The target is a carboxymuconolactone decarboxylase-like domain-containing protein from Ktedonobacterales. Its binding site is a long, largely hydrophobic surface formed by several helices, with loop segments from both ends of the chain at its edges.

Target sequence: MHDQSPQSFQRLKDALLSGPGETSAALRQLLARQPDHLLRTPGESLDEALPAELKDYTTKVVTHAYKVMDQDVERLRAHGYTEQAIFEITVSVAFGAGDLCLTRGLAALEGATHAPEER

The binder is a 72-residue minibinder with two helices joined by a loop.

Starting sequence: MLSRKKILEEMKEDLNQFYEKYVKRIKEIKKYRKEKGLKNDKAEEAESDMVALFYFFFVVIKVLEKIFKKED

This is the structural model for those sequences.
Amino acid sequence: MHDQSPQSFQRLKDALLSGPGETSAALRQLLARQPDHLLRTPGESLDEALPAELKDYTTKVVTHAYKVMDQDVERLRAHGYTEQAIFEITVSVAFGAGDLCLTRGLAALEGATHAPEER
Amino acid sequence: MLSRKKILEEMKEDLNQFYEKYVKRIKEIKKYRKEKGLKNDKAEEAESDMVALFYFFFVVIKVLEKIFKKED
């Protein structure tokens, strides 16, 4: 399927985004597309279809993952999300961001691999 | 959906494979070309992107283990 991507990464990503879960597959796929919005254009933020209560959380996972804490989870629980749903949301955003970085890195590695041995 | 534990285990395995397959390889290319006095601009670009990915997933795994893998 993908010529240079790790097959296990793609299989896990596909299972997470398209398989069964407490969240709908449509929501998980929408979440996985959000990093593209955040990382491409400073003025282009998150998709309007994304539930408003997920916007700050999604942004934090993409841009400041190390700052995600229990209180972030508790705020989403107060909006009615179960712990399992929040886990699914988090991994969906993470794999969306990771896939963008992997795609860019593989293209750059191909370039480095074919770079001439000249000064 | 796979259990949280299984998902985290598979993410860790993927991170290890990612390091061995791409990050380690890029660093070897950089070292070789630097020692030969060759340009490294493409390898440095590749390293930047792959290291960012490695660090991002490493942090995400640690956050998920801290917040979601806890007992109860």

All structures and outcomes described here are computed, and none comes from a binding measurement. Each trial makes one replacement in the reference, meaning the best design up to that point, and is judged against it.

Q: What does Y32H, in the binder's first helix, do?

A: Predicted affinity is essentially unchanged, and the starting design remains the reference. Tyr32 only grazes the target's Glu117, and histidine does the same. Binder Lys36 gains a salt bridge to that glutamate, without any net benefit. This peripheral position seems to accept either ring.

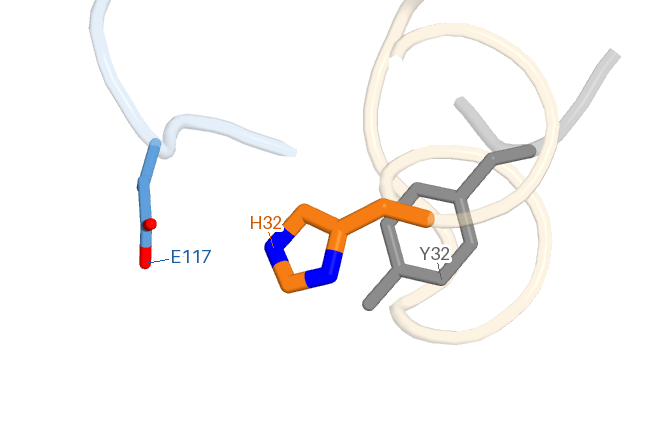
Y32H beside target Glu117, with the old side chain in gray, the new one in orange and target residues in blue. These views use one predicted model apiece and draw its polar contacts as dashes; the text follows the consensus of the predictions, so the two can differ.

Q: How does M50I, in the second helix, fare?

A: The predicted effect is negative, so methionine stays. Met50 lies against the target's Gly105 and Leu106, whereas isoleucine reaches only Gly105. The salt bridge from binder Asp49 to target Arg104 also disappears. A shorter side chain that branches near the backbone may fit this spot less well than flexible methionine.

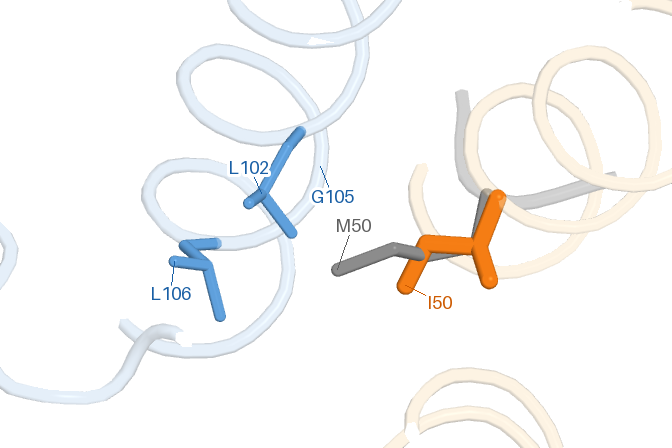
M50I with target Leu102, Gly105 and Leu106.

Q: What happens with F57R, further along the second helix?

A: Predicted affinity decreases, and the replacement is dropped. Phe57 rests against the target's Phe9 and Gly98, while arginine loses Gly98 and hardly reaches Phe9. The likely cost is trading an aromatic ring for a charged group in nonpolar surroundings.

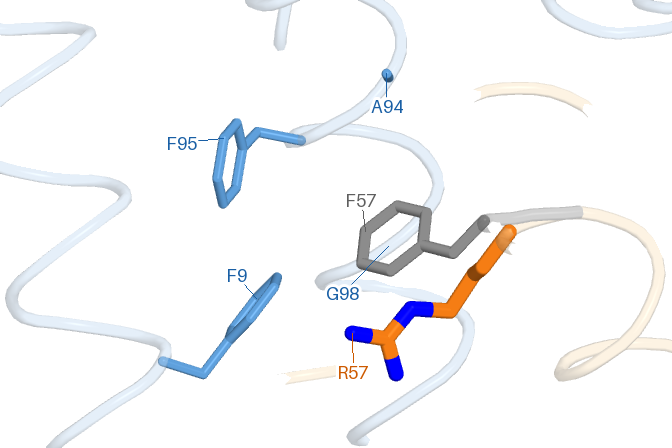
F57R with target Phe9, Ala94, Phe95 and Gly98.

Q: What comes of D14S, in the first helix?

A: Predicted affinity increases, and this design becomes the reference. Asp14 hydrogen-bonds to the target's Ser8 and touches Phe9. Serine keeps both interactions, and adds hydrogen bonds from its own backbone to Ser8 and to the backbone of Phe9. A small, neutral hydroxyl probably sits more comfortably than a carboxylate against the start of this target helix. Binder Ile7 also gains contact with target Leu12 and Val91.

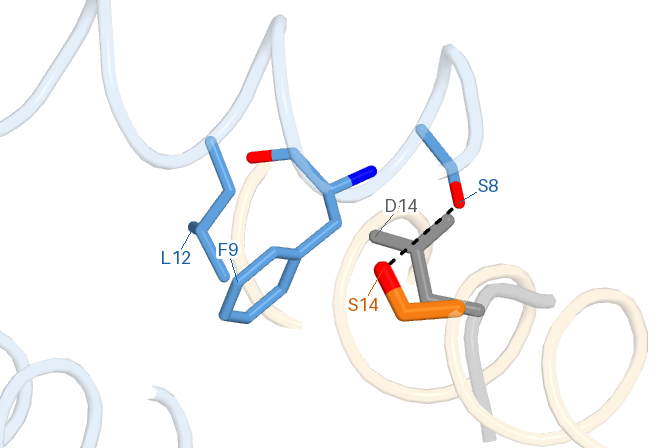
D14S with target Ser8, Phe9 and Leu12.

Q: With Ser14 in place, what does F56H do in the second helix?

A: The predicted effect is strongly negative, and the reference keeps phenylalanine. Phe56 touches the target's Val62, Ala94 and Ala97. Histidine loses Ala94 and forms no hydrogen bond in return. Far away, binder Met1 loses its backbone hydrogen bond to target Pro20. In this design, the more polar ring appears to give up hydrophobic contact without compensation.

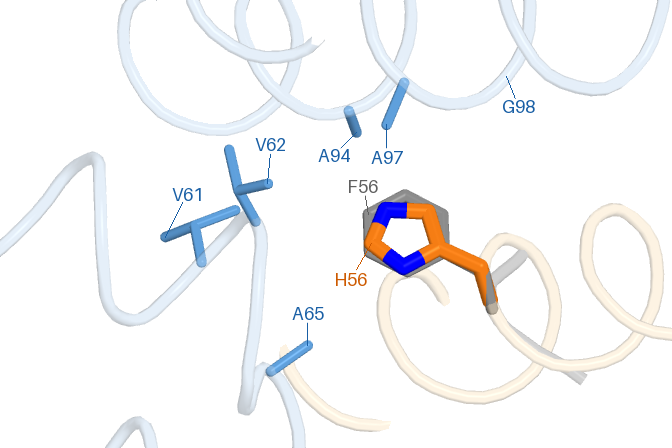
F56H with target Val61, Val62, Ala65, Ala94, Ala97 and Gly98.

Q: And F57W, at the neighbouring position?

A: Here the predicted effect is positive, and Trp57 joins Ser14 in the reference. Tryptophan keeps phenylalanine's contacts with the target's Phe9 and Gly98 and extends to Leu12 and Phe95. The gain comes even though binder Gln17 loses hydrogen bonds to target Gln7 and Ser8. Together with the arginine result, this suggests a hydrophobic pocket that a larger aromatic ring fills more completely.

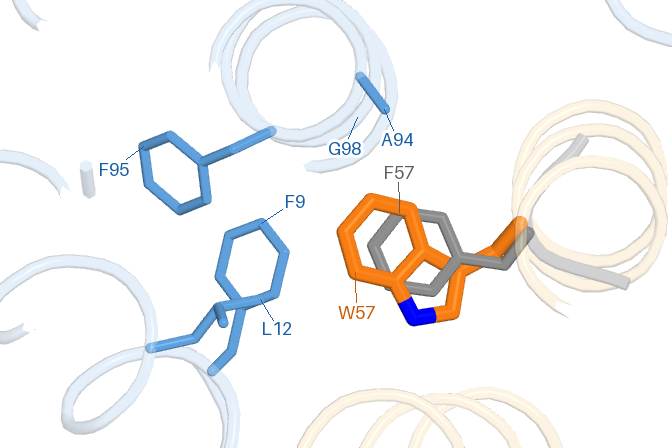
F57W with target Phe9, Leu12, Ala94, Phe95 and Gly98.

Q: Does I26V, in the first helix, make a difference?

A: The predicted effect is neutral, and isoleucine is retained. Ile26 leans on the target's Leu109, which the shorter valine scarcely reaches. Binder Met50 picks up contact with that leucine, which may offset the loss.

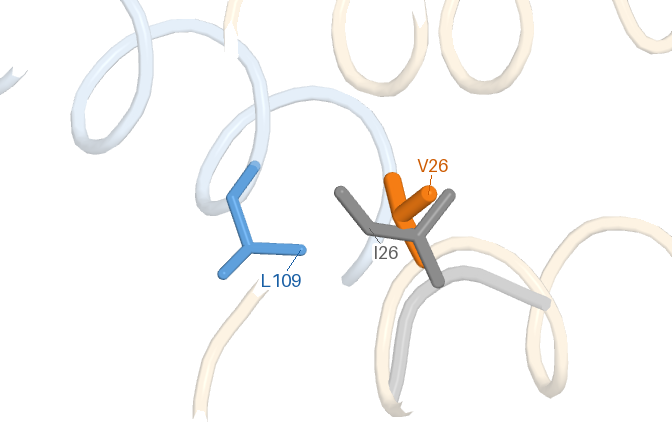
I26V with target Leu109.

Q: What about I67L, near the end of the second helix?

A: Predicted affinity holds steady, so the reference does not change. Both side chains meet the target's Val68, Met69 and Val73, and leucine also touches Asp70. The two isomers seem to cover this hydrophobic patch about equally well.

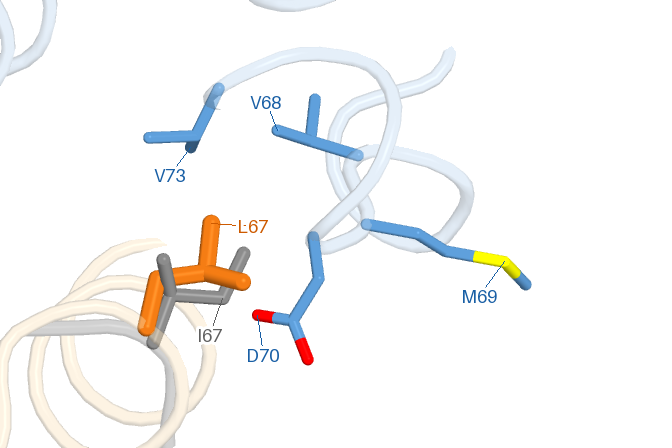
I67L with target Val68, Met69, Asp70 and Val73.

Q: How does the second helix take V59Y?

A: There is no appreciable change in predicted affinity, and valine stays. Val59 contacts the target's Ala65 and Tyr66, while tyrosine contacts only Tyr66. The larger ring apparently has room here but finds nothing more to cover.

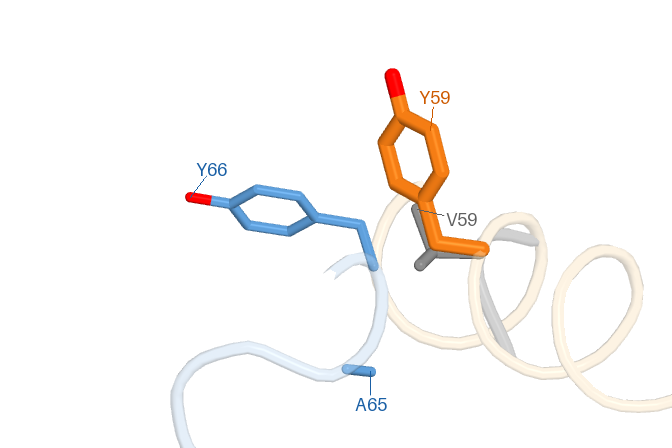
V59Y with target Ala65 and Tyr66.

Q: What follows from K42Y, early in the second helix?

A: Predicted affinity stays about level, and the replacement is not kept. Lys42 lies against the target's Gly111 and Ala112. Tyrosine keeps these, adds Ala115 and Arg119, and hydrogen-bonds to the arginine, while binder Leu38 loses target Glu118. The new partners belong to the target's C-terminal tail, which may be too mobile to reward extra contact.

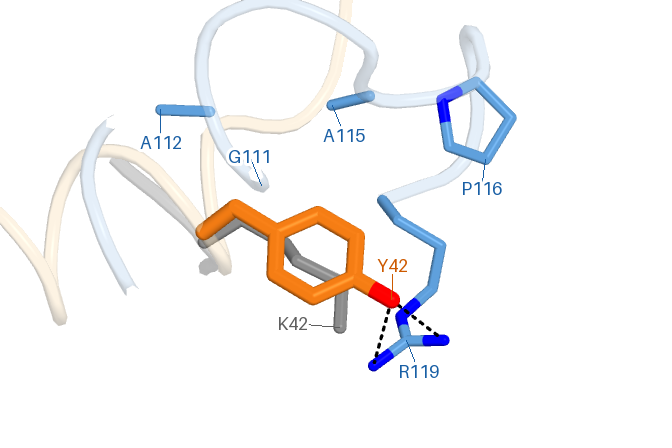
K42Y with target Gly111, Ala112, Ala115, Pro116 and Arg119.

Q: What is the result of Y22L, in the first helix?

A: Predicted affinity decreases sharply, and tyrosine stays. Tyr22 hydrogen-bonds to the backbone of the target's Gln4 and touches Pro6, Leu102, Leu106 and Leu109, bridging the N-terminal segment and a helix. Leucine meets only Gly105 and Leu109. It is hydrophobic, but seems to lack the reach to span both regions.

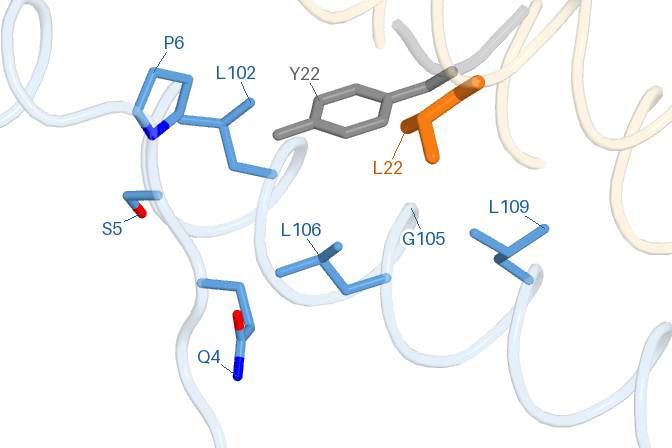
Y22L with target Gln4, Pro6, Leu102, Gly105, Leu106 and Leu109.

Q: How does K21Q, one position earlier, turn out?

A: The predicted effect is negative by a wide margin, so lysine is retained. Lys21 only brushes the target's Gln4, and glutamine actually gains a hydrogen bond to Ser5, so the residue's own contacts do not explain the drop. The cause may be indirect: binder Tyr22 loses target Pro6 and Leu102, and binder Met50 loses Leu106.

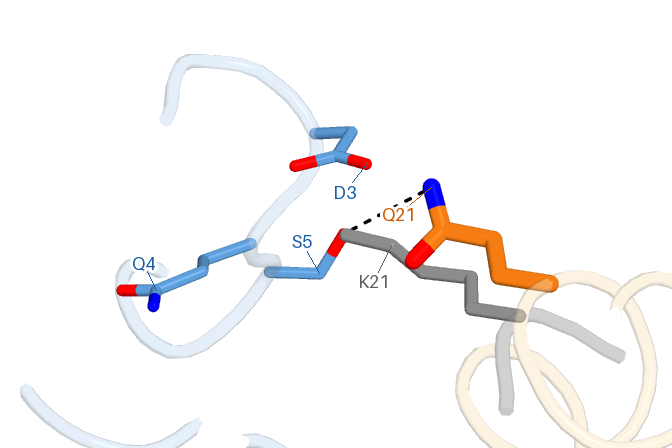
K21Q with target Asp3, Gln4 and Ser5.

Q: Back at binder position 22, what does Y22H do?

A: Predicted affinity decreases steeply, and the reference stands. Histidine keeps the target's Leu106 and Leu109 but loses Pro6, Leu102 and the hydrogen bond to Gln4. Aromatic character alone appears insufficient when the ring is smaller and more polar than tyrosine's.

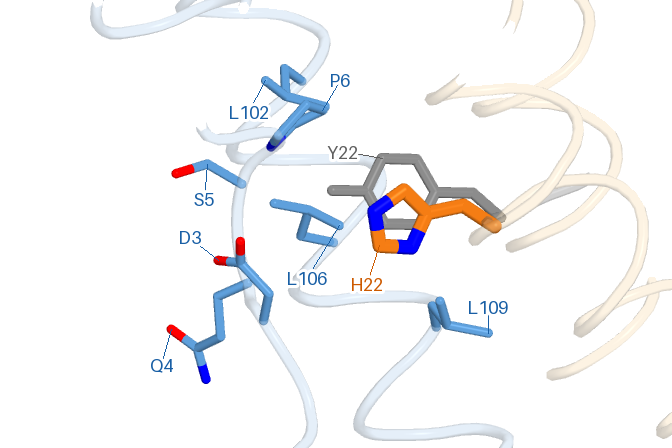
Y22H with target Gln4, Pro6, Leu102, Leu106 and Leu109.

Q: And Y22I?

A: The predicted effect is heavily negative, and Tyr22 remains. Of tyrosine's partners on the target, isoleucine retains only a faint touch on Leu109. Leucine, histidine and isoleucine all give up Gln4, Pro6 and Leu102, which suggests that tyrosine's span matters. These variants do not separate the value of its hydroxyl from that of its ring.

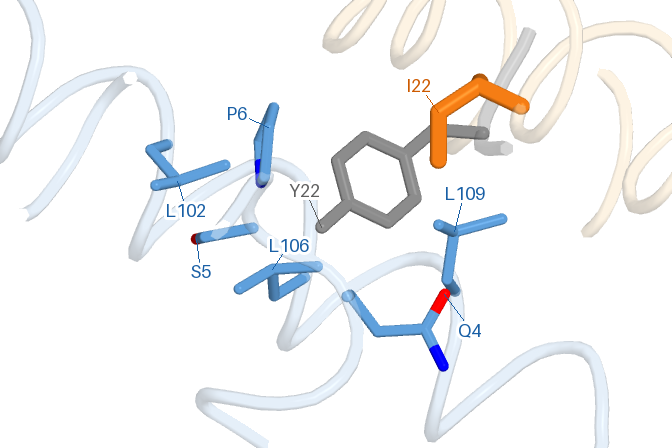
Y22I with target Gln4, Pro6, Leu102, Leu106 and Leu109.

Q: What does E13L bring to the first helix?

A: Predicted affinity barely moves, and glutamate is kept. Either side chain touches the target's Ser8, and no other contacts shift. The charge seems dispensable, while leucine finds no hydrophobic partner.

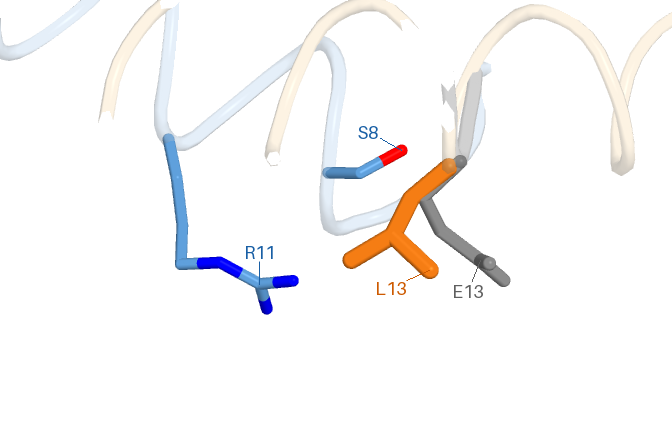
E13L with target Ser8 and Arg11.

Q: What does F56H do when the reference carries Trp57?

A: Predicted affinity increases, and His56 enters the reference. Phe56 here touches the target's Ala94, Ala97 and Gly98. Histidine keeps only Ala94 but hydrogen-bonds to the backbone of Val61. Binder Gln17 and Lys21 also gain hydrogen bonds to the backbone of target Ser8 and Gln4, respectively.

The same replacement was strongly unfavorable beside Phe57, where it made no hydrogen bond, and the two backgrounds differ only at position 57. Tryptophan may position histidine to reach Val61, or supply enough hydrophobic contact to make a polar neighbour affordable.

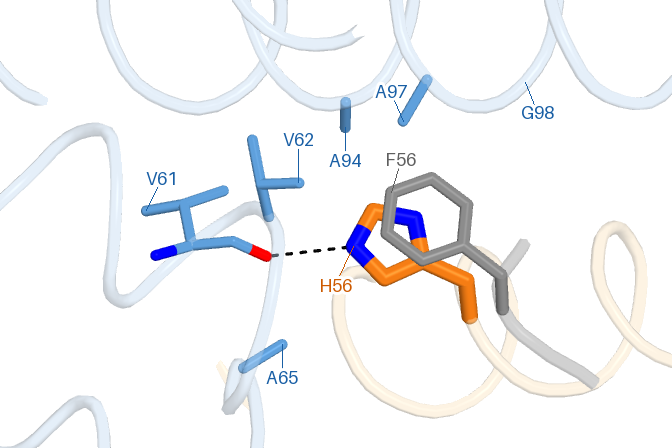
F56H with target Val61, Val62, Ala65, Ala94, Ala97 and Gly98.

Q: How does F18I, in the first helix, compare?

A: The predicted effect is negligible, so phenylalanine stays. Phe18 touches the target's Pro6, Phe9 and Leu102, and isoleucine keeps all but Phe9. Binder Tyr22 loses Leu102 but regains its hydrogen bond to the Gln4 backbone. A branched hydrophobic side chain seems adequate here.

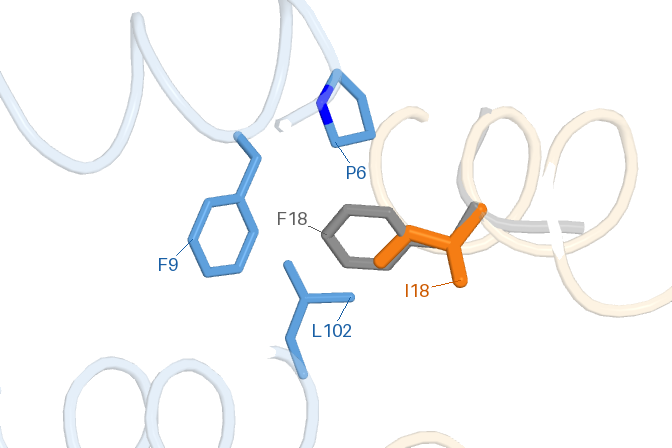
F18I with target Pro6, Phe9 and Leu102.

Q: Which design is best overall?

A: It is the one carrying D14S, F57W and F56H. Its predicted affinity is far higher than that of the starting design, and its interface is modelled with confidence.

Final sequence: MLSRKKILEEMKESLNQFYEKYVKRIKEIKKYRKEKGLKNDKAEEAESDMVALFYHWFVVIKVLEKIFKKED

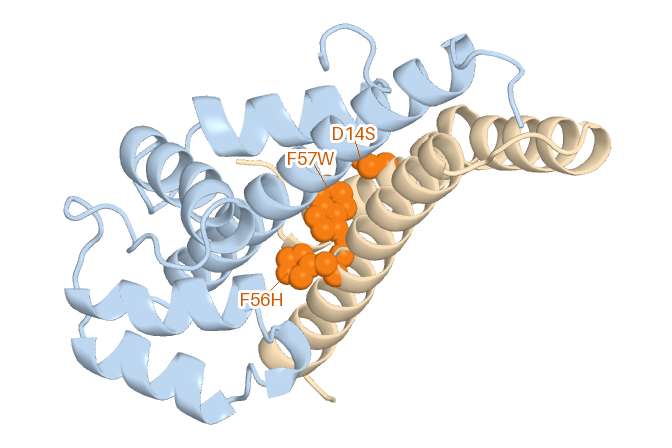
The whole final complex, with the target in pale blue, the binder in pale orange and the side chains that differ from the start as orange spheres.

Q: What does this target want from a binder?

A: The predictions favor a large aromatic side chain at binder position 57, with tryptophan filling the space among the target's Phe9, Leu12, Ala94, Phe95 and Gly98. They favor tyrosine at 22, reaching from target Pro6 to Leu102, Leu106 and Leu109, and serine at 14, hydrogen-bonding to target Ser8 and Phe9. Histidine at 56, bonded to the target's Val61 backbone, is favored beside Trp57 but disfavored beside Phe57.

Binder Leu53, Val60, Leu64 and Phe68 continue the modelled hydrophobic face, and binder Arg4 forms a salt bridge with target Glu83, though none of these was varied. Binder positions 18, 26, 59 and 67 accept the other hydrophobic or aromatic residues tried, and 13, 32 and 42 are likewise indifferent to their replacements.

The predictions argue against arginine at 57, smaller side chains at 22, isoleucine in place of Met50 and glutamine in place of Lys21. Extra contacts with the target's C-terminal tail bring no predicted gain, and a new hydrogen bond is best judged together with what happens to the hydrophobic contacts around it.